Tuning an antibody Fv against a MerR-family regulator

The surface this antibody covers is mostly helical, with exposed acidic side chains beside a patch of leucine and valine, and a proline-containing loop at one edge. It belongs to a DNA-binding transcriptional regulator of the MerR family from Actinomycetes. All structures and binding effects described here are predicted by computer, not measured in a laboratory.

Target sequence: MGEVMQIGEVATRTELSLRSLRHWEEVGLLKPSGRTEGGFRLYTEADVDKILVIRRMKPLGFSIDEMKAVMSDLEVLDDPATDAAGRAASRERLVAVESDAEERRARLARQLEMADEFIGLLSARRT

Starting antibody: VH: QVQLVQSGAEVKKPGASVKVSCKAFGYFFTDYNIHWVRQAPGQGLEWVGWIRPSKGDTNYAQKFQGRVTMTRDTSISTAYMELSRLRSDDTAVYYCARYRWLLGYFDIWGQGTMVTVSS VL: DIQMTQSPSSVSASVGDRVTIACRASESIGYALNWYQQRPGKAPQLLIYAARNLHSGVPSRFSGSGSGTDFTLTINSLQPEDFATYYCQQYSSTPFTFGGGTKLEIK

Predicted starting complex, target first:
């Protein structure tokens, strides 16, 4: 039998707060694989993988709805029961998401350059 | 704790077949694809293909199409790779590896199975 | 198929040295590149994923950079346990392909 985790271990592994994980469940972005008899959430390693994907989108500024759409399309690509038209549609949307993510990444890189310029300005004034 | 354990070394003659097993421990076998990668002595790594344990569907590198068959038995958490019509240049260590598709990498590898093809 | 070209094929270096290994893809793979370390007689182990990210437990002396077609693995302050063979690997499309490897030897 594989390993299951409770939300505290998941929070530690993913470097996310319990509040964030609970919020993502509330808005339908995250669904635990099960619950204990006492009602505590149970997660698999596969659930943690999904959480880590969501965590990667967060710094790029994707909204909750945008992240849900991405996760839905990734699930379509992973599901061998999905027909060819459904796969092609999901693949096309994910190509657009990749392009969007690259633009967001480029903007962050520019912001990092501006931050470095400012830090360099301060350092120069110290000497 | 999470590990992939492979079957022992094999010595085969040209034209024979070999079937290598890969047993998964410590995780839900059906949650991840198993990939097979081989390495000829003193050479680099070569991807052979993958199997999805939940559905049993496969994807093979074109080089192996028609000679490789990947199967699994979910009741014992075991994947198999069978390579037929063996040639001397199939001599290699064959690895199975767990692929975390959402994260994009192989995180756990089996210990490898040496397959030697000699006349 | 995406060809991965790795250079150099071998490097002779001393403990404490800085080593740089290059990997070039035949077409753009974005950030879909991993680096693996393989010690003699052992299976490969993940070092770097998505071109730049250290896998859990990997020492900070390892770093990855690049995107598109050109990628670099850097080892700062080489340690005795770092003498191994290093492979880049693309996962942009199947068949997944590996670089030819870079063998790092003690000088």
């Amino acid at each position: 039998m594989g390993e299951v985790m409770q939300i505290g271990e998941v929070a530690t592994r993913t470097e996310l707060s319990l509040r964030s994980l609970r919020h993502w469940e509330e808005v339908g972005l995250l669904k635990p694989s099960g619950r204990t008899e006492g009602g505590f959430r149970l997660y698999t390693e596969a659930d943690v993988d999904k959480i880590l994907v969501i965590r990667r989108m967060k710094p790029l500024g994707f909204s909750i709805d945008e992240m849900k759409a991405v996760m839905s399309d990734l699930e379509v690509l992973d599901d061998p029961a999905t027909d060819a038209a459904g796969r092609a549609a999901s693949r096309e949307r994910l190509v657009a998401v990749e392009s969007d993510a690259e633009e967001r990444r480029a903007r962050l890189a520019r912001q990092l350059e501006m931050a470095d310029e400012f830090i360099g300005l301060l350092s120069a004034r110290r000497t | 704790q999470v590990q992939l354990v492979q079957s022992g070394a094999e010595v085969k003659k040209p034209g024979a077949s070999v079937k290598v097993s890969c047993k998964a421990f410590g995780y839900f076998f059906t949650d991840y694809n198993i990939h097979w990668v081989r390495q000829a002595p003193g050479q680099g790594l070569e991807w052979v293909g993958w199997i999805r344990p939940s559905k049993g569907d496969t994807n093979y590198a074109q080089k192996f199409q028609g000679r490789v068959t990947m199967t699994r038995d979910t009741s014992i958490s075991t994947a198999y790779m069978e390579l037929s019509r063996l040639r001397s240049d199939d001599t290699a260590v064959y690895y199975c590896a767990r692929y975390r598709w959402l994260l994009g990498y192989f995180d756990i590898w089996g210990q490898g199975t040496m397959v030697t093809v000699s006349s | 198929d995406i060809q991965m070209t790795q250079s150099p094929s071998s490097v002779s270096a001393s403990v404490g040295d800085r080593v740089t290994i290059a990997c070039r893809a035949s077409e753009s793979i974005g950030y879909a590149l991993n680096w693996y370390q393989q010690r003699p007689g052992k299976a490969p182990q993940l070092l770097i994923y998505a071109a730049r990210n250290l896998h859990s437990g990997v020492p900070s002396r390892f770093s990855g950079s690049g995107s598109g077609t050109d990628f670099t693995l850097t080892i700062n302050s080489l340690q005795p346990e770092d003498f191994a063979t290093y492979y880049c690997q693309q996962y942009s499309s199947t068949p997944f392909t590996f670089g030819g490897g870079t063998k790092l030897e003690i000088k």

Residues are numbered sequentially along each chain, without an antibody numbering scheme. Each step mutates the best design so far, the incumbent, and is compared with it.

Step 1, heavy-chain Y27A+L102V, is predicted to diminish binding greatly. In the starting design, Y27 only grazes target G2, E3 and E45, while L102 in CDR-H3 rests against target D49, K50, V53 and L74. Both mutations shorten a side chain and may leave gaps, but the variant cannot be placed reliably on the target, so the cause remains open.

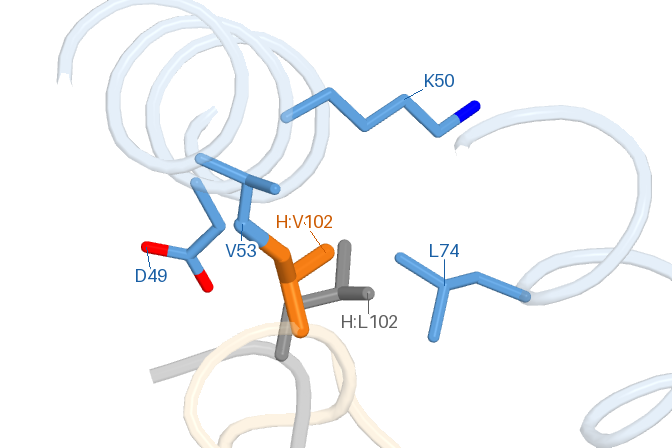
Heavy-chain L102V, with the old side chain in gray, the new one in orange, and target D49, K50, V53 and L74 in blue. The close-ups each come from a single predicted structure, whose polar contacts are dashed; only those that persist from model to model count as bonds in the text.

Step 2, heavy-chain D57N+L102Y, comes out ahead in the prediction and becomes the incumbent. Position 57 in CDR-H2 just brushes target P80 before and after. Y102 keeps the contacts with target K50, V53 and L74 and exchanges D49 for D78. Its larger ring and polar tip plausibly suit a patch that mixes hydrophobic and charged groups.

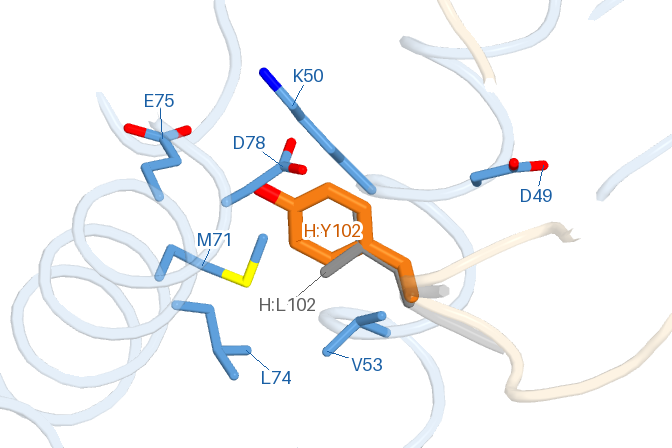
Heavy-chain L102Y among target D49, K50, V53, L74 and D78.

In step 3, heavy-chain R98H is expected to give a much weaker binder. R98 in CDR-H3 forms a salt bridge with target E45, and the variant has no dependable binding position. Histidine, shorter and mostly uncharged, probably cannot replace that pairing.

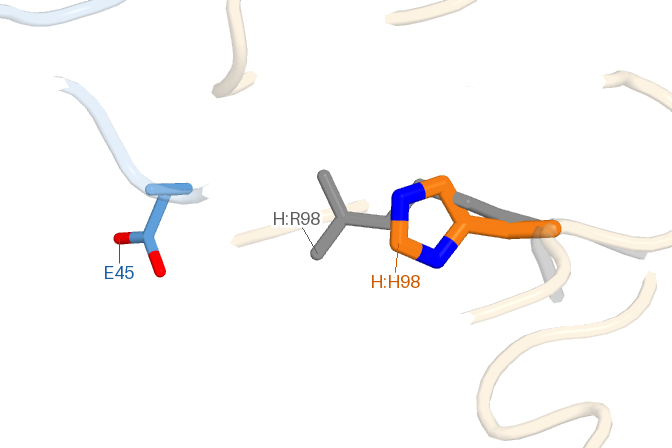
Heavy-chain R98H beside target E45.

Step 4 makes heavy-chain Y102L, which is predicted to bind worse. Leucine regains target D49 and gives up D78. Because heavy-chain N57 is held constant, this comparison isolates the advantage of tyrosine, which stays.

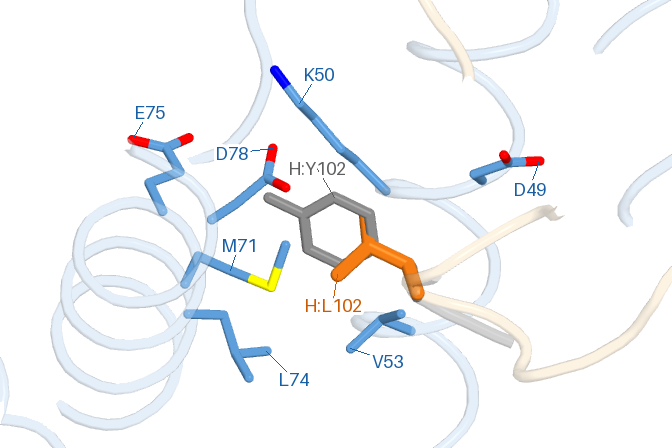
Heavy-chain Y102L with target D49, K50, V53, L74 and D78.

In step 5, heavy-chain F28I+D31E is predicted to boost binding, and both CDR-H1 mutations are carried forward. I28 retains the packing against target T44 but sheds G2 and V4. E31 still touches target A46 and now packs against T44 and hydrogen-bonds to it. Glutamate's extra reach is a plausible explanation, although the two contributions are not separated.

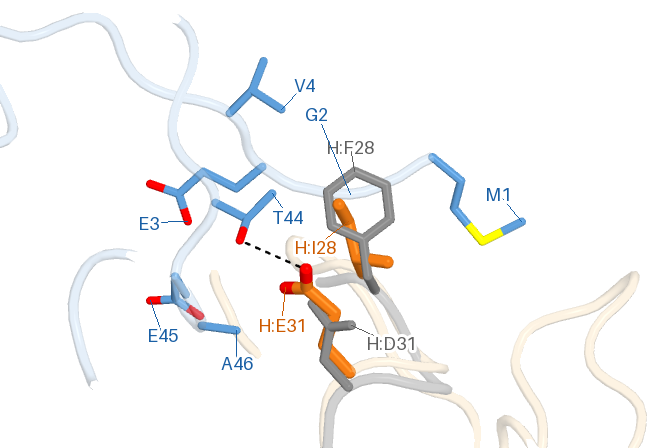
Heavy-chain F28I+D31E near target G2, V4, T44 and A46.

Step 6, heavy-chain Y102F + light-chain R52K, comes out far behind in the prediction. F102 keeps target K50 and L74 but shifts from V53 and D78 to D49, M71 and E75, while heavy-chain R52 gains packing against target D78. Light-chain position 52 in CDR-L2 still holds a positive charge near target R105. The tyrosine hydroxyl may help seat the ring, but the light-chain mutation could share the blame.

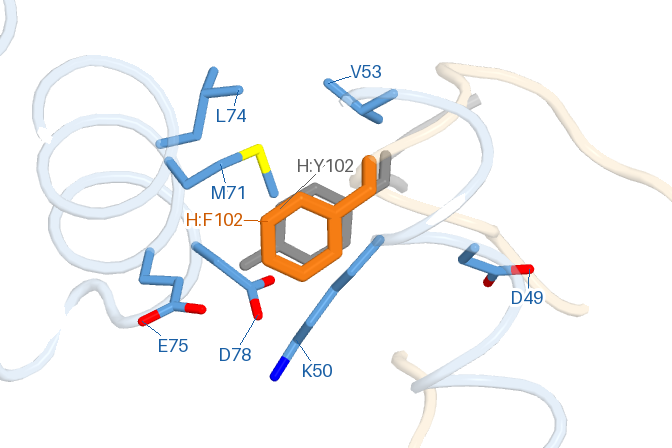
Heavy-chain Y102F among target K50, V53, M71, L74, E75 and D78.

With heavy-chain K55W in step 7, the design is expected to be a stronger binder and takes over as the incumbent. The CDR-H2 lysine scarcely reaches target P80, whereas tryptophan lies against both P80 and A81. A broad aromatic face is a likely match for these nonpolar loop residues.

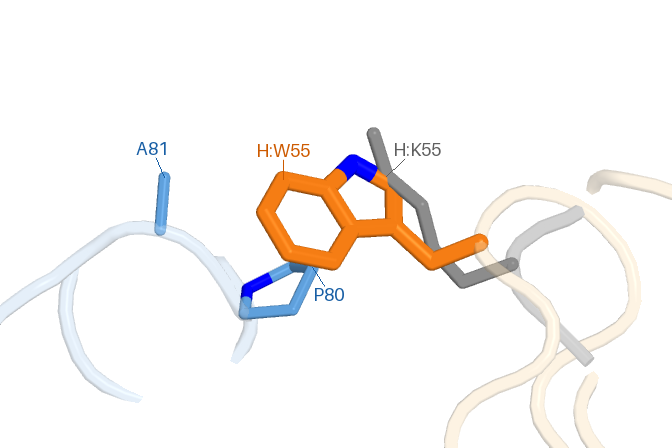
Heavy-chain K55W beside target P80 and A81.

Step 8, heavy-chain W55K+Y102L, is predicted to bind much worse. Lysine touches target P80 but loses A81, and leucine here loses target V53. Elsewhere, heavy-chain E31 gains a hydrogen bond to the backbone of target A46, while heavy-chain R100 comes near the like charge of target R13. The result agrees with the earlier single mutations favoring each aromatic residue.

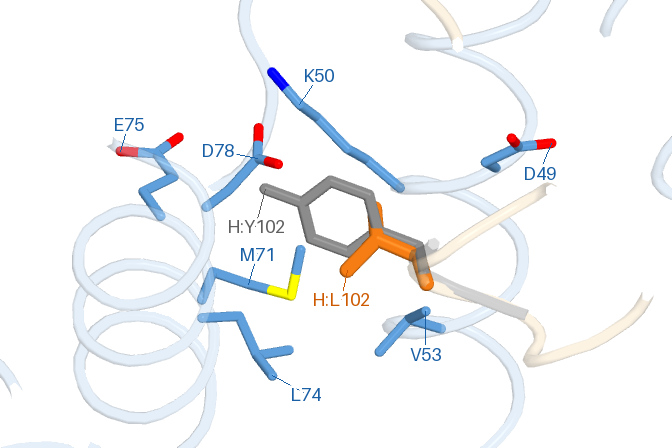
Heavy-chain Y102L against target D49, K50, V53 and L74.

Step 9 introduces heavy-chain Y32R+R52W and is predicted to diminish binding sharply. Y32 in CDR-H1 packs against and hydrogen-bonds to target E45, A46 and D49, using the backbone of the first two. Arginine keeps the E45 contacts and forms a salt bridge with D49, but loses A46. In CDR-H2, W52 trades a salt bridge and a backbone hydrogen bond with target D78 for packing along D78, D79 and P80, and heavy-chain Y102 picks up a hydrogen bond and packing with D78. The new contacts apparently do not repay the lost ones.

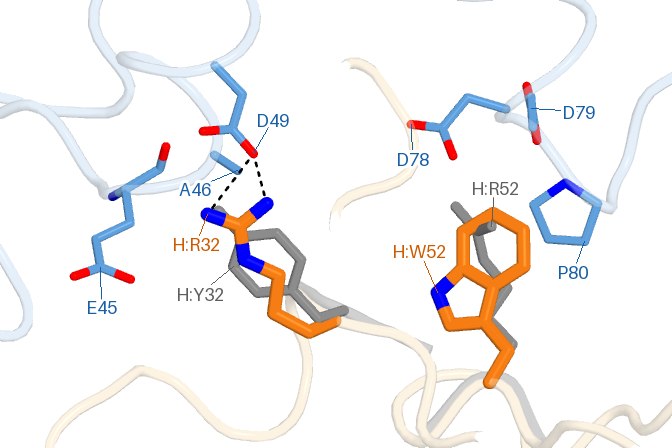
Heavy-chain Y32R+R52W with target E45, A46, D49, D78, D79 and P80.

In step 10, light-chain G30R leaves predicted binding about the same, and the incumbent stands. The CDR-L1 glycine hardly meets target E98, whereas arginine packs against it and forms a salt bridge. The cost of ordering and desolvating a flexible side chain may cancel the attraction.

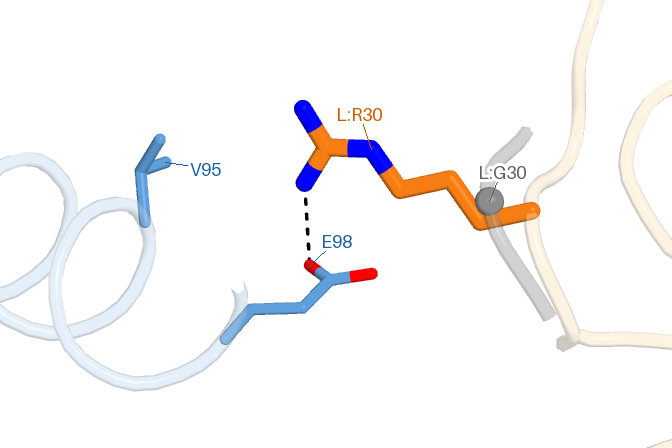
Light-chain G30R near target V95 and E98.

Step 11, heavy-chain W101L+L103N, is expected to be a far weaker binder. In the incumbent's CDR-H3, W101 covers target L74, L77 and D78, and L103 meets target D49 and L52. The variant yields no trustworthy arrangement on the target. Shrinking one side chain and making the other polar may remove too much hydrophobic contact.

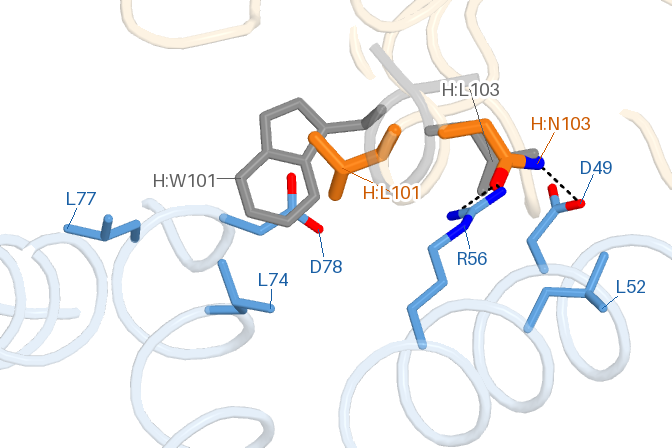
Heavy-chain W101L+L103N among target D49, L52, L74, L77 and D78.

In step 12, heavy-chain E31D+W55K falls far behind in the prediction. The shorter aspartate keeps target A46 but loses its hydrogen bond and packing with T44, and lysine again lets go of target A81. Heavy-chain Y32 also stops packing against target D49. This fits a role for glutamate's length without isolating it.

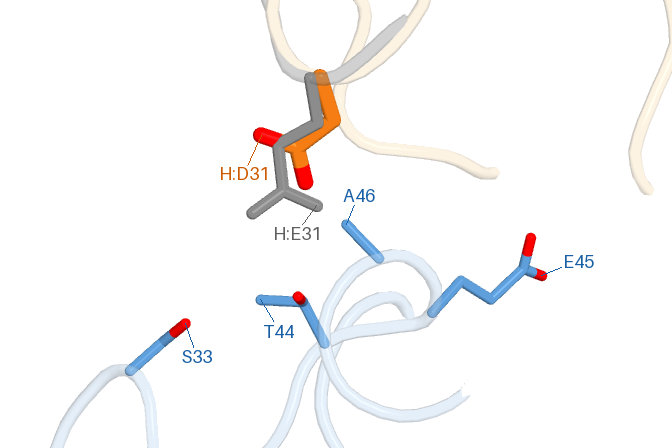
Heavy-chain E31D near target S33, T44, E45 and A46.

Step 13 makes heavy-chain R52W alone, and the variant is predicted to bind worse. As in step 9, tryptophan spreads over target D78, D79 and P80, and heavy-chain Y102 gains contacts with D78, but arginine's salt bridge and hydrogen bond disappear. Those polar interactions seem worth more than the added surface. The larger loss in step 9 suggests that heavy-chain Y32R does further harm there.

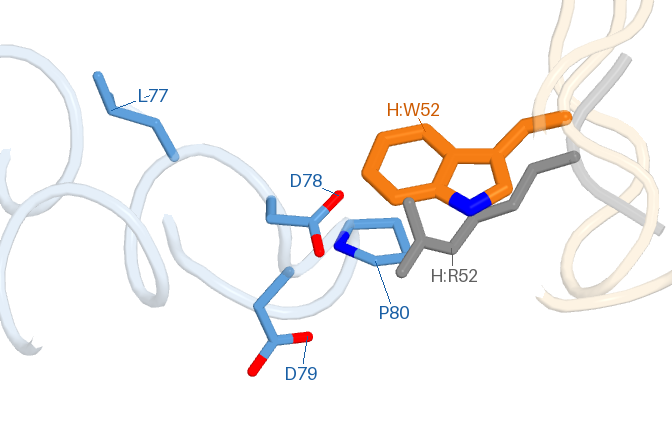
Heavy-chain R52W beside target L77, D78, D79 and P80.

In step 14, heavy-chain I28E+R100Y is predicted to diminish binding greatly. The incumbent's I28 leans on target T44, and its CDR-H3 R100 forms salt bridges with target E45 and D49. The variant's placement is too uncertain to read contacts from. Together the mutations add a negative charge and remove a positive one, probably a poor match for this acidic surface.

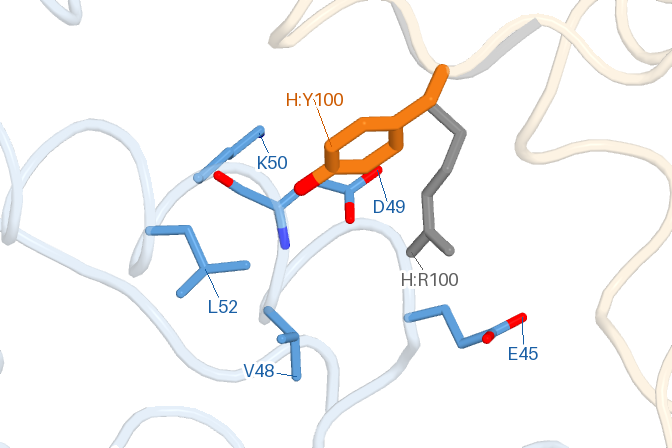
Heavy-chain R100Y, laid onto the earlier design's pose, with target E45, V48, D49, K50 and L52.

Step 15, heavy-chain G26F+W101Y, comes out about level in the prediction and is not adopted. Position 26 in CDR-H1 stays at the fringe, skimming target E3 and now G2. Y101 loses target L77 but still packs against L74 and D78 and adds a hydrogen bond to the L74 backbone, while heavy-chain Y102 gains target M71. Another aromatic residue thus appears tolerable at 101, at least in this pairing.

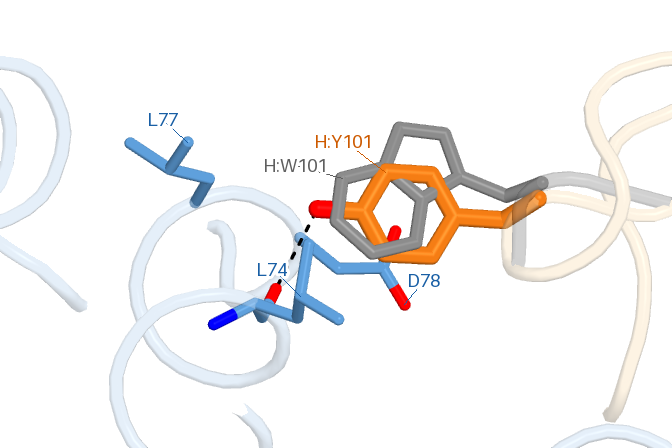
Heavy-chain W101Y against target L74, L77 and D78.

Step 16, heavy-chain W55K+W101Q, is expected to be a weaker binder. K55 makes no lasting contact, and Q101 touches and hydrogen-bonds to target D78 but leaves L74 and L77. Heavy-chain N33 and W50 also engage target D78, while heavy-chain Y32 loses its hold on target E45 and its packing against D49. Extra bonds around D78 seem not to offset these losses, though neither mutation can be blamed alone.

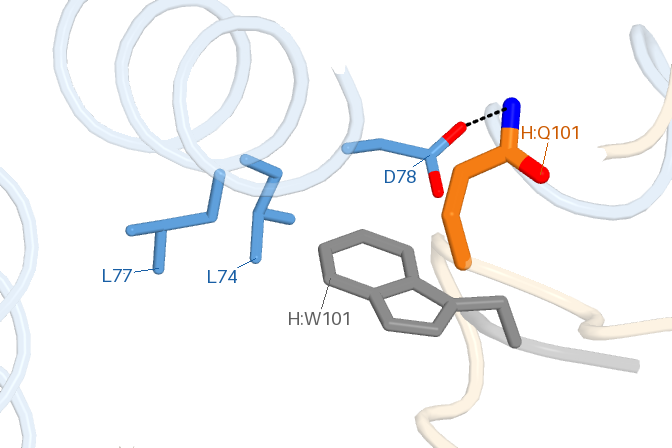
Heavy-chain W101Q with target L74, L77 and D78.

The best design overall is the incumbent from step 7, which carries heavy-chain F28I+D31E+K55W+D57N+L102Y and an unchanged light chain. It is predicted to bind far better than the starting antibody, and its interface is modelled with confidence.

Final antibody: VH: QVQLVQSGAEVKKPGASVKVSCKAFGYIFTEYNIHWVRQAPGQGLEWVGWIRPSWGNTNYAQKFQGRVTMTRDTSISTAYMELSRLRSDDTAVYYCARYRWYLGYFDIWGQGTMVTVSS VL: DIQMTQSPSSVSASVGDRVTIACRASESIGYALNWYQQRPGKAPQLLIYAARNLHSGVPSRFSGSGSGTDFTLTINSLQPEDFATYYCQQYSSTPFTFGGGTKLEIK

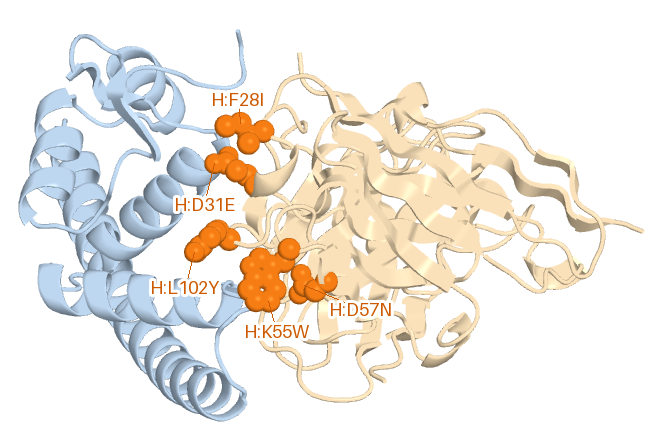
The final complex, with the target in pale blue, the antibody in pale orange, and side chains that differ from the start as orange spheres.

Against this target, the predictions favor arginines facing the acidic residues: heavy-chain R98 and R100 at target E45, R100 also at D49, and heavy-chain R52 at target D78. Alongside them they favor bulky CDR-H3 side chains over target L52, V53, L74 and L77, with an aromatic residue at heavy-chain 101, tyrosine at 102 and leucine retained at 103.

At the edges, the favored design places heavy-chain W55 against target P80 and A81, heavy-chain I28 and E31 together at target T44, and heavy-chain Y32 in hydrogen bonds with target E45, A46 and D49. Light-chain Y31 and Y49 hydrogen-bond to target E102 and R56 respectively, though their importance is untested. The predictions argue against removing the heavy-chain arginines, replacing heavy-chain Y32 with arginine, or swapping the central packing residues for smaller nonaromatic ones, and they show no clear gain from an extra salt bridge to target E98.